Researcher: The target is a SnoaL-like domain-containing protein from Streptosporangiales: MTSLNFSRLHPALDRQLAALAARDLDGLLANYSPDAVVVRFDRTADGEAEIREMFADYMALEPELVELVHYAETDDVIFYRAVMSLAGTAYCTLGTLVLREGRIWRQTAAVETG

The starting antibody Fv, numbered sequentially along each chain, is: VH: QVQLQESGPGLVKPSETLSLTCTVSGFSPTHYHIHWVRQAPGKGLEWLGVIGTNGSTLYNTPFTSRLTISVDTSKNQFSLKLSSVTAADTAVYYCAREDFSKLDHWGQGTLVTVSS VL: EIVLTQSPDFQSVTPKEKVTITCRASQSVEIFLHWYQQKPDQSPKLLIKHAKVLASGIPSRFSGSGSGTDFTLTINSLEAEDAATYYCQQGYSQLLTFGQGTKLEIK

The predicted pose of the binder on its target:
Amino acid sequence: MTSLNFSRLHPALDRQLAALAARDLDGLLANYSPDAVVVRFDRTADGEAEIREMFADYMALEPELVELVHYAETDDVIFYRAVMSLAGTAYCTLGTLVLREGRIWRQTAAVETG
Amino acid sequence: QVQLQESGPGLVKPSETLSLTCTVSGFSPTHYHIHWVRQAPGKGLEWLGVIGTNGSTLYNTPFTSRLTISVDTSKNQFSLKLSSVTAADTAVYYCAREDFSKLDHWGQGTLVTVSS
Amino acid sequence: EIVLTQSPDFQSVTPKEKVTITCRASQSVEIFLHWYQQKPDQSPKLLIKHAKVLASGIPSRFSGSGSGTDFTLTINSLEAEDAATYYCQQGYSQLLTFGQGTKLEIK
Repeated sequence: MTSLNFSRLHPALDRQLAALAARDLDGLLANYSPDAVVVRFDRTADGEAEIREMFADYMALEPELVELVHYAETDDVIFYRAVMSLAGTAYCTLGTLVLREGRIWRQTAAVETG
Repeated sequence: QVQLQESGPGLVKPSETLSLTCTVSGFSPTHYHIHWVRQAPGKGLEWLGVIGTNGSTLYNTPFTSRLTISVDTSKNQFSLKLSSVTAADTAVYYCAREDFSKLDHWGQGTLVTVSS
Repeated sequence: EIVLTQSPDFQSVTPKEKVTITCRASQSVEIFLHWYQQKPDQSPKLLIKHAKVLASGIPSRFSGSGSGTDFTLTINSLEAEDAATYYCQQGYSQLLTFGQGTKLEIK
């Protein structure tokens, strides 16, 4: 399989996926604005320290991208639906990234349950 | 450092209202769901209810008519009120923080005894 | 309501033994099943999250497995400080439930 047979992803999403795959928490946080906010149904993370805590917990589930199911973008908004392996089980996840100055400024994320 | 601490009167008379507070620190009270759980002496854990990040509440079915959970964000405090108490409401009461479906931090608990 | 049934209710155990505790859910809770340890006069402490992930600071002799309806907590080489009551909890539903508890005592 070659990367040339896939749609090109927005660079911000590529950086997120690469940091998750590498379990690189510092690299992940570098993709966020200092005043970024991440919203899930179960909690909100505001700013670097809370976002770091949220993703440290997420990375403990050993997330792996299985399939990018739906994808849409503008220059500064990314909307996706992806199948992720979490603790060895596949889940449909979805989220939005809103960018400012090339970094994530606002994000929603959800894990869909059956 | 995440901390939750329950407080309130240890003794409540039957038919009165049990009123407790949970004071939190090390995280914003509007960024996490907060749950209340109780444990009667020698018994298991019983979930009472939750207050979400937007202040909405959900109560366990037996308690829907008697339980009120609220938050005062300016004081970093959650409150539990249980009306019309009986001896069956004697228990240790806990508040706990939810993160991704699990209760990752708990208070030390406070014993409430319902007795004349 | 999702009912969680633990087995056994009580077990008297010898140090260094392998101990297995089960939790069976009345419907699938996927991976949203968590284990807590509670020692006498203490608050519950998160032990295993999302069926199999050790919580921070938990010794590697503890492990969890399962998904869906059948879950297992294992202590591979029991230590004296592991005498406690263990609870499973599901967070699949917004109405959380706990198992009835499994008490382990040291012989």

Modeller: All structures and outcomes here are predicted rather than measured, and real binding may differ.

Researcher: Is heavy-chain D99T/F100W with light-chain I31V worth adopting?

Modeller: No, predicted binding declines sharply. In CDR-H3, D99 forms salt bridges with target R40 and R43, while F100 rests against target L61 and V111. Light-chain I31 contacts target Y91. The candidate cannot be placed reliably, and this comparison cannot separate the changes.

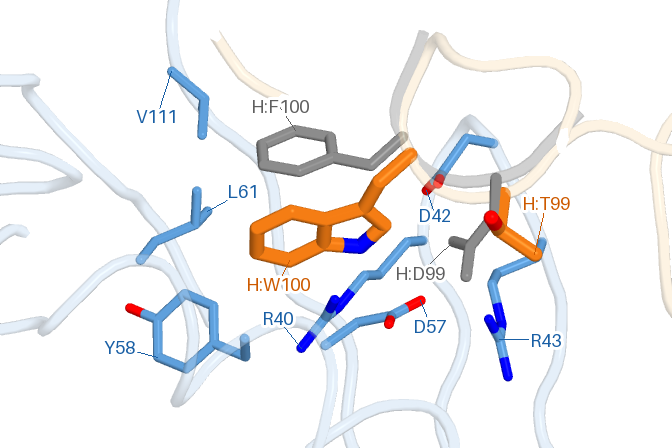
Heavy-chain D99T/F100W near target R40, R43, L61 and V111, with old side chains gray, new ones orange and target residues blue. The close-ups each come from a single predicted structure, whose polar contacts are dashed; the text goes by what most predictions agree on, which may be fewer bonds.

Researcher: Does heavy-chain H33W strengthen the hold on the target?

Modeller: No, modelled binding gets much weaker. This CDR-H1 histidine lies against target loop residue D42. Tryptophan may be too bulky in these surroundings, though its placement is uncertain.

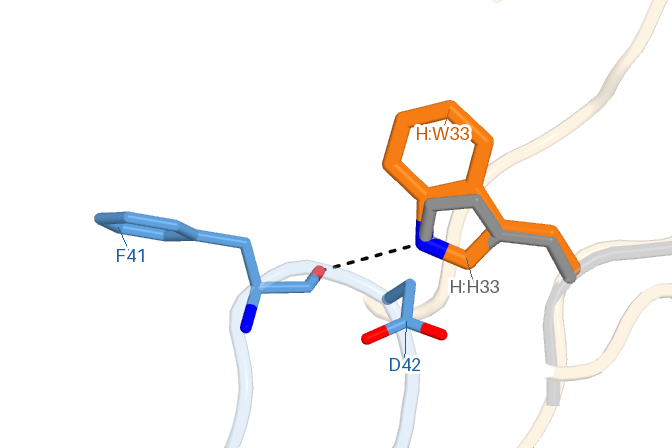
Heavy-chain H33W beside target F41 and D42.

Researcher: Following heavy-chain D99Y, how does the candidate compare with the baseline, our best design so far?

Modeller: It is predicted to bind far worse. No dependable structure emerges, but losing the charge that pairs with target R40 and R43 probably outweighs any relief of repulsion from target D42 and D57.

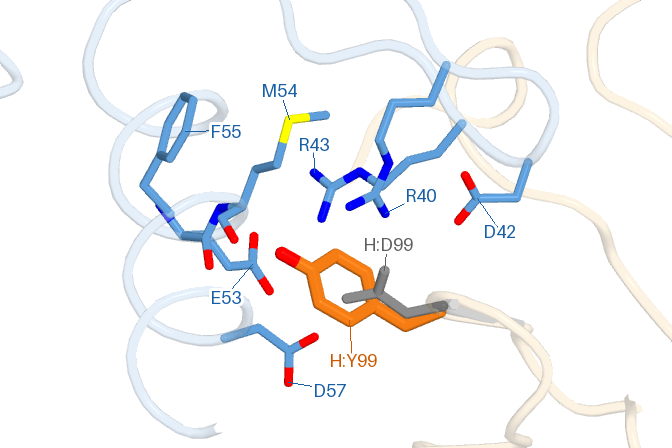
Heavy-chain D99Y overlaid on the earlier pose, near target R40, D42, R43 and D57.

Researcher: Which binds more strongly, heavy-chain E98N or the baseline?

Modeller: Neither; the predictions look equivalent. The CDR-H3 glutamate only grazes target D42, and asparagine makes no lasting contact, so little seems lost or gained. The starting design remains the baseline.

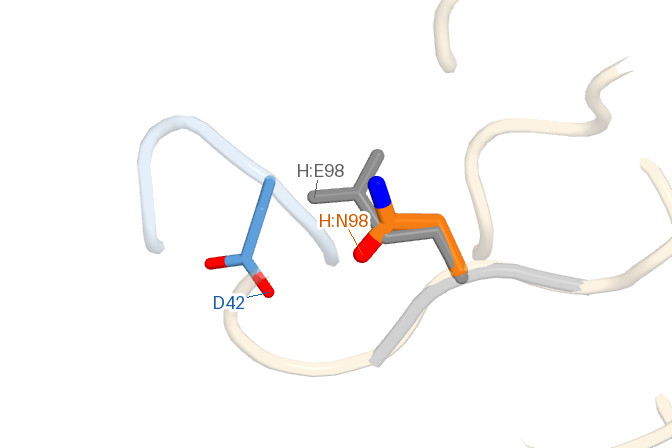
Heavy-chain E98N near target D42.

Researcher: Would light-chain I31V be worth keeping on its own?

Modeller: No, predicted binding falls steeply. This CDR-L1 isoleucine sits against target strand residue Y91 and hydrogen-bonds to it through its backbone. Valine keeps that backbone but is a carbon smaller, so packing may be the issue, although there is no trustworthy pose to confirm it.

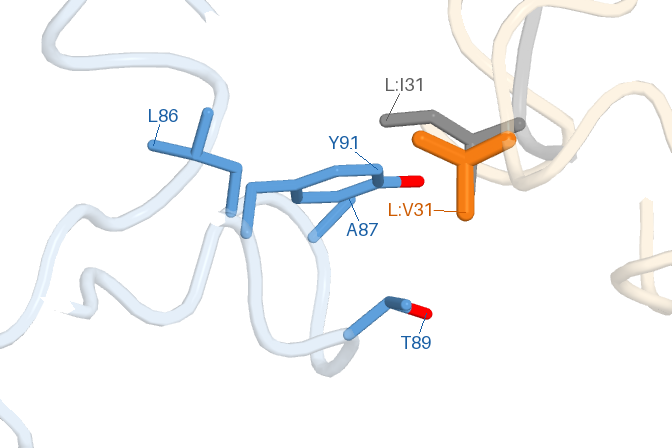
Light-chain I31V near target L86, A87 and Y91.

Researcher: Does heavy-chain Y32F strengthen binding?

Modeller: Yes, predicted binding improves, and this becomes the baseline. Removing the hydroxyl in CDR-H1 sacrifices hydrogen bonds to target R43 and E53, while the ring stays against R43. The contacts alone don't explain the gain.

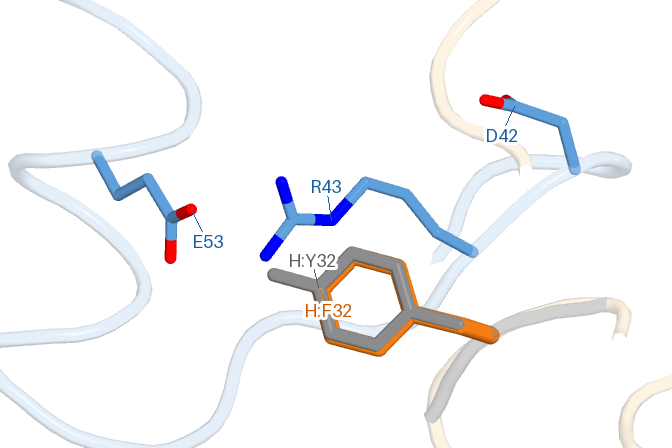
Heavy-chain Y32F beside target R43 and E53.

Researcher: How does the binder compare after light-chain F32M/V53I/Y92K?

Modeller: It is expected to bind better, and all three changes carry forward. M32 keeps the contact with target Y91 but loses T113, and I53 in CDR-L2 meets target A60 more lightly than valine. In CDR-L3, K92 settles against target T113, which tyrosine only brushes. This candidate alone cannot apportion the credit.

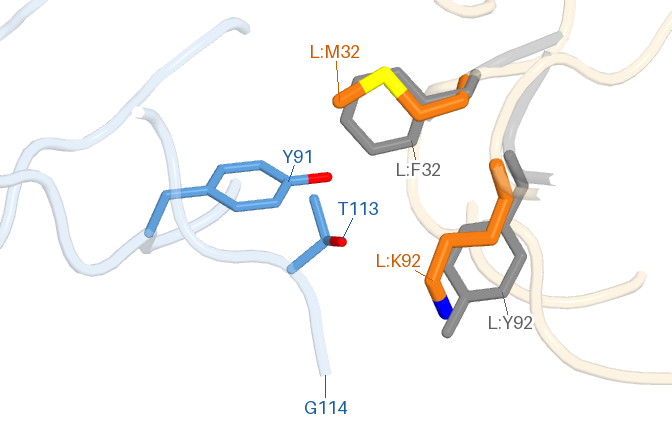
Light-chain F32M/Y92K near target Y91, T113 and G114.

Researcher: Rank heavy-chain F32D with light-chain M32W/K92L against the baseline.

Modeller: The baseline is far stronger in the prediction. The original side chains meet target R43, Y91 and T113 respectively; the new contacts are unresolved. Aspartate might attract arginine, but it removes the ring lying against it, one possible cause among these changes.

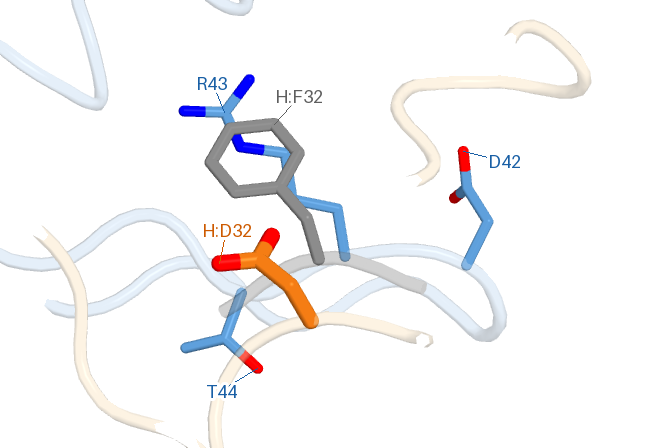
Heavy-chain F32D near target D42, R43 and T44.

Researcher: Would heavy-chain H31I/F32W with light-chain K52T be worth adopting?

Modeller: No, computed binding drops greatly, with no settled pose. Isoleucine cannot reproduce the histidine's hydrogen bond to target E50, tryptophan may crowd target R43, and threonine may not reach the target A87 backbone as lysine does. Any of these could contribute.

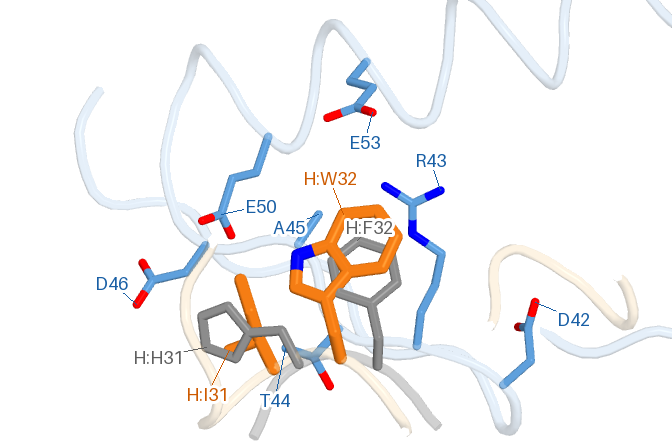
Heavy-chain H31I/F32W near target R43, T44 and E50.

Researcher: Does the reversal, light-chain K92Y, tighten the hold?

Modeller: No, predicted binding weakens. Lysine's packing against target T113 gives way to glancing contact with T113 and G114. This isolates a benefit from lysine, perhaps because its flexible chain fits where a rigid ring cannot.

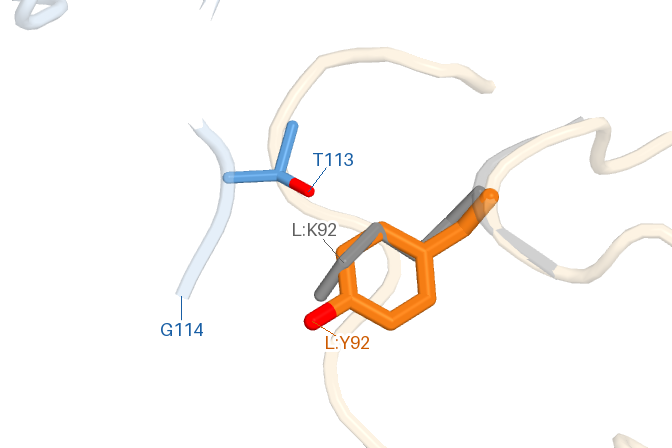
Light-chain K92Y beside target T113 and G114.

Researcher: Following light-chain E30S/I31F/K92Y, how does binding compare?

Modeller: It is predicted to be far worse. In the baseline, light-chain E30 and I31 both pack against and hydrogen-bond to target Y91, and E30 also bonds to the target G114 backbone. The new arrangement is uncertain, but disturbing this patch plausibly adds to the cost of losing lysine.

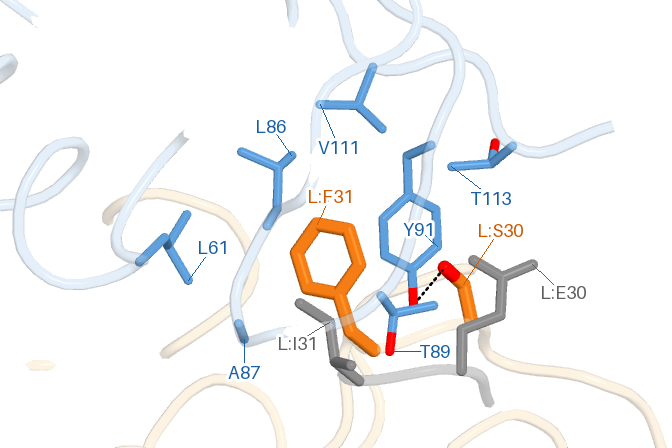
Light-chain E30S/I31F near target L86, A87, Y91 and T113.

Researcher: Which binds more strongly, the baseline or heavy-chain F32I with light-chain E30D/K92A?

Modeller: The baseline, by a wide predicted margin. The candidate removes the ring at target R43 and shortens the side chains reaching target Y91 and T113. Lost reach could matter even though aspartate keeps its charge, but no reliable pose shows this.

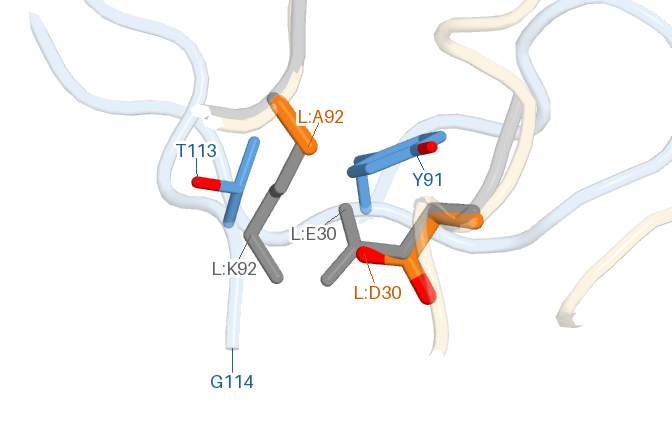
Light-chain E30D/K92A overlaid on the earlier pose, near target Y91, T113 and G114.

Researcher: Is heavy-chain F32L/D99I/F100Y worth keeping?

Modeller: No, expected binding declines severely, and the new contacts are unclear. Isoleucine cannot form salt bridges with target R40 and R43, leucine lacks the flat face that meets R43, and tyrosine could bring a hydroxyl toward the target's hydrophobic L61 and V111. Their separate costs are unknown.

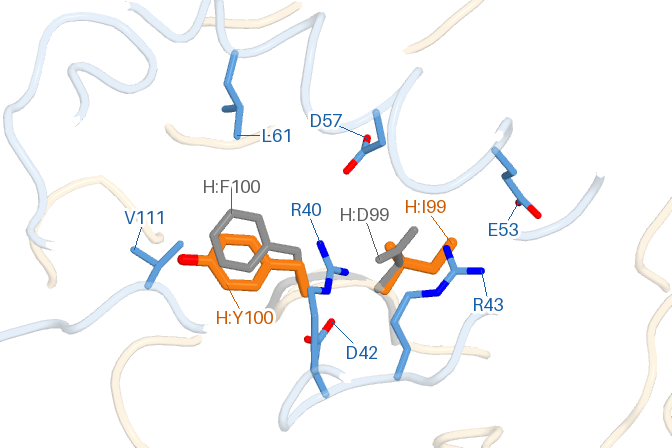
Heavy-chain D99I/F100Y overlaid on the earlier pose, near target R40, R43, L61 and V111.

Researcher: Does heavy-chain H33W/E98Y/L103F strengthen binding?

Modeller: Yes, modelled binding strengthens, making this the baseline. W33 retains histidine's hydrogen bond to the target F41 backbone and its contact with D42, and adds packing against F41. Y98 lies against target D42, which glutamate hardly reaches. Neither residue at heavy-chain 103 steadily contacts the target.

Elsewhere, packing grows at target R43, L61 and A87. Salt bridges from heavy-chain R97 and K102 to target E53 and D57 disappear, as does light-chain E30's bond to target G114. Since H33W alone fares badly in the starting design, its companions or the earlier changes may help accommodate it.

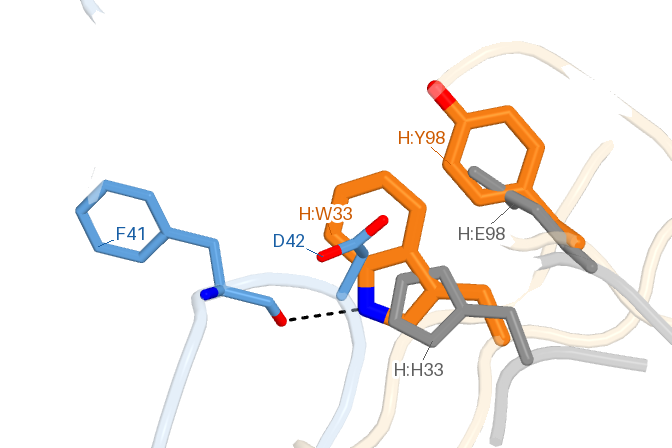
Heavy-chain H33W/E98Y beside target F41 and D42.

Researcher: After heavy-chain H31L/F100S with light-chain I31Y, how does the candidate compare?

Modeller: Its predicted binding is far worse, and it finds no convincing placement. Leucine cannot keep the side-chain hydrogen bond to target E50, and serine removes the ring against target L61 and V111. Tyrosine may overfill isoleucine's place among target L86, A87 and Y91. None can be singled out.

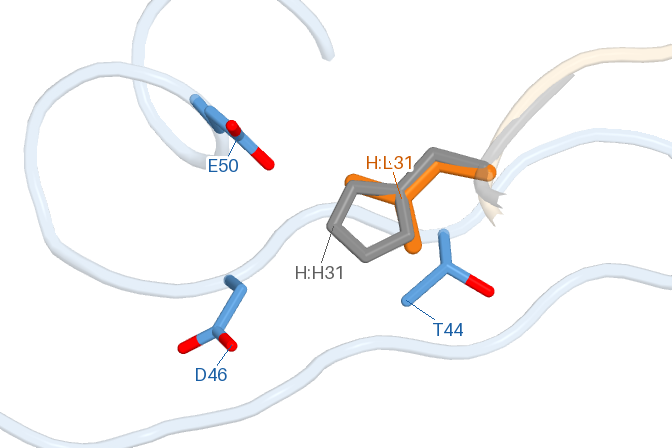
Heavy-chain H31L overlaid on the earlier pose, near target T44, D46 and E50.

Researcher: Rank light-chain E30S against the baseline.

Modeller: The baseline is predicted to bind more strongly. Serine still hydrogen-bonds to target Y91 but no longer packs against it, suggesting that glutamate's length matters. Light-chain I31 and I53 also lose their packing with target L86 and A60, respectively.

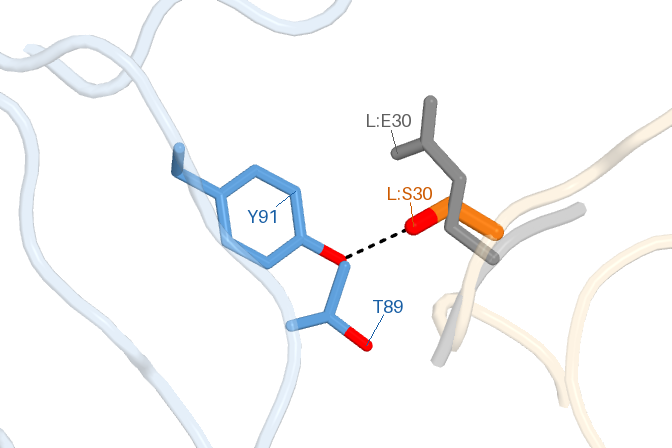
Light-chain E30S near target T89 and Y91.

Researcher: Which design is best overall?

Modeller: The one carrying heavy-chain Y32F/H33W/E98Y/L103F and light-chain F32M/V53I/Y92K, predicted to bind far better than the start: VH: QVQLQESGPGLVKPSETLSLTCTVSGFSPTHFWIHWVRQAPGKGLEWLGVIGTNGSTLYNTPFTSRLTISVDTSKNQFSLKLSSVTAADTAVYYCARYDFSKFDHWGQGTLVTVSS VL: EIVLTQSPDFQSVTPKEKVTITCRASQSVEIMLHWYQQKPDQSPKLLIKHAKILASGIPSRFSGSGSGTDFTLTINSLEAEDAATYYCQQGKSQLLTFGQGTKLEIK

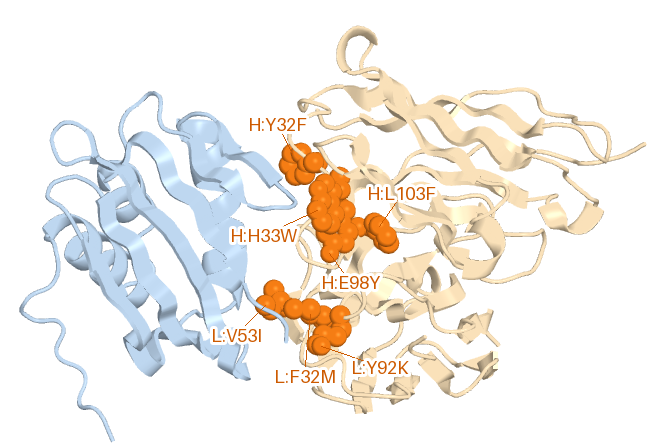
The final complex, with the target pale blue, the binder pale orange and changed side chains as orange spheres.

Researcher: What does this target want from a binder?

Modeller: On the heavy chain, the predictions favor acidic D99 facing target R40 and R43, with aromatic rings nearby: F32 against target R43, F100 against target L61 and V111, and W33 and Y98 at the target's F41–D42 loop. That last pair is supported only in combination with heavy-chain F103. Heavy-chain H31 supplies hydrogen bonds to target T44 and E50, though neither it nor F100 is tested alone.

On the light chain, they favor long, polar E30 and hydrophobic I31 around target Y91, with M32 alongside, and lysine over tyrosine at light-chain 92, near target T113.

They argue against removing heavy-chain D99's charge, shortening light-chain E30 or I31, or introducing heavy-chain W33 alone into the starting design.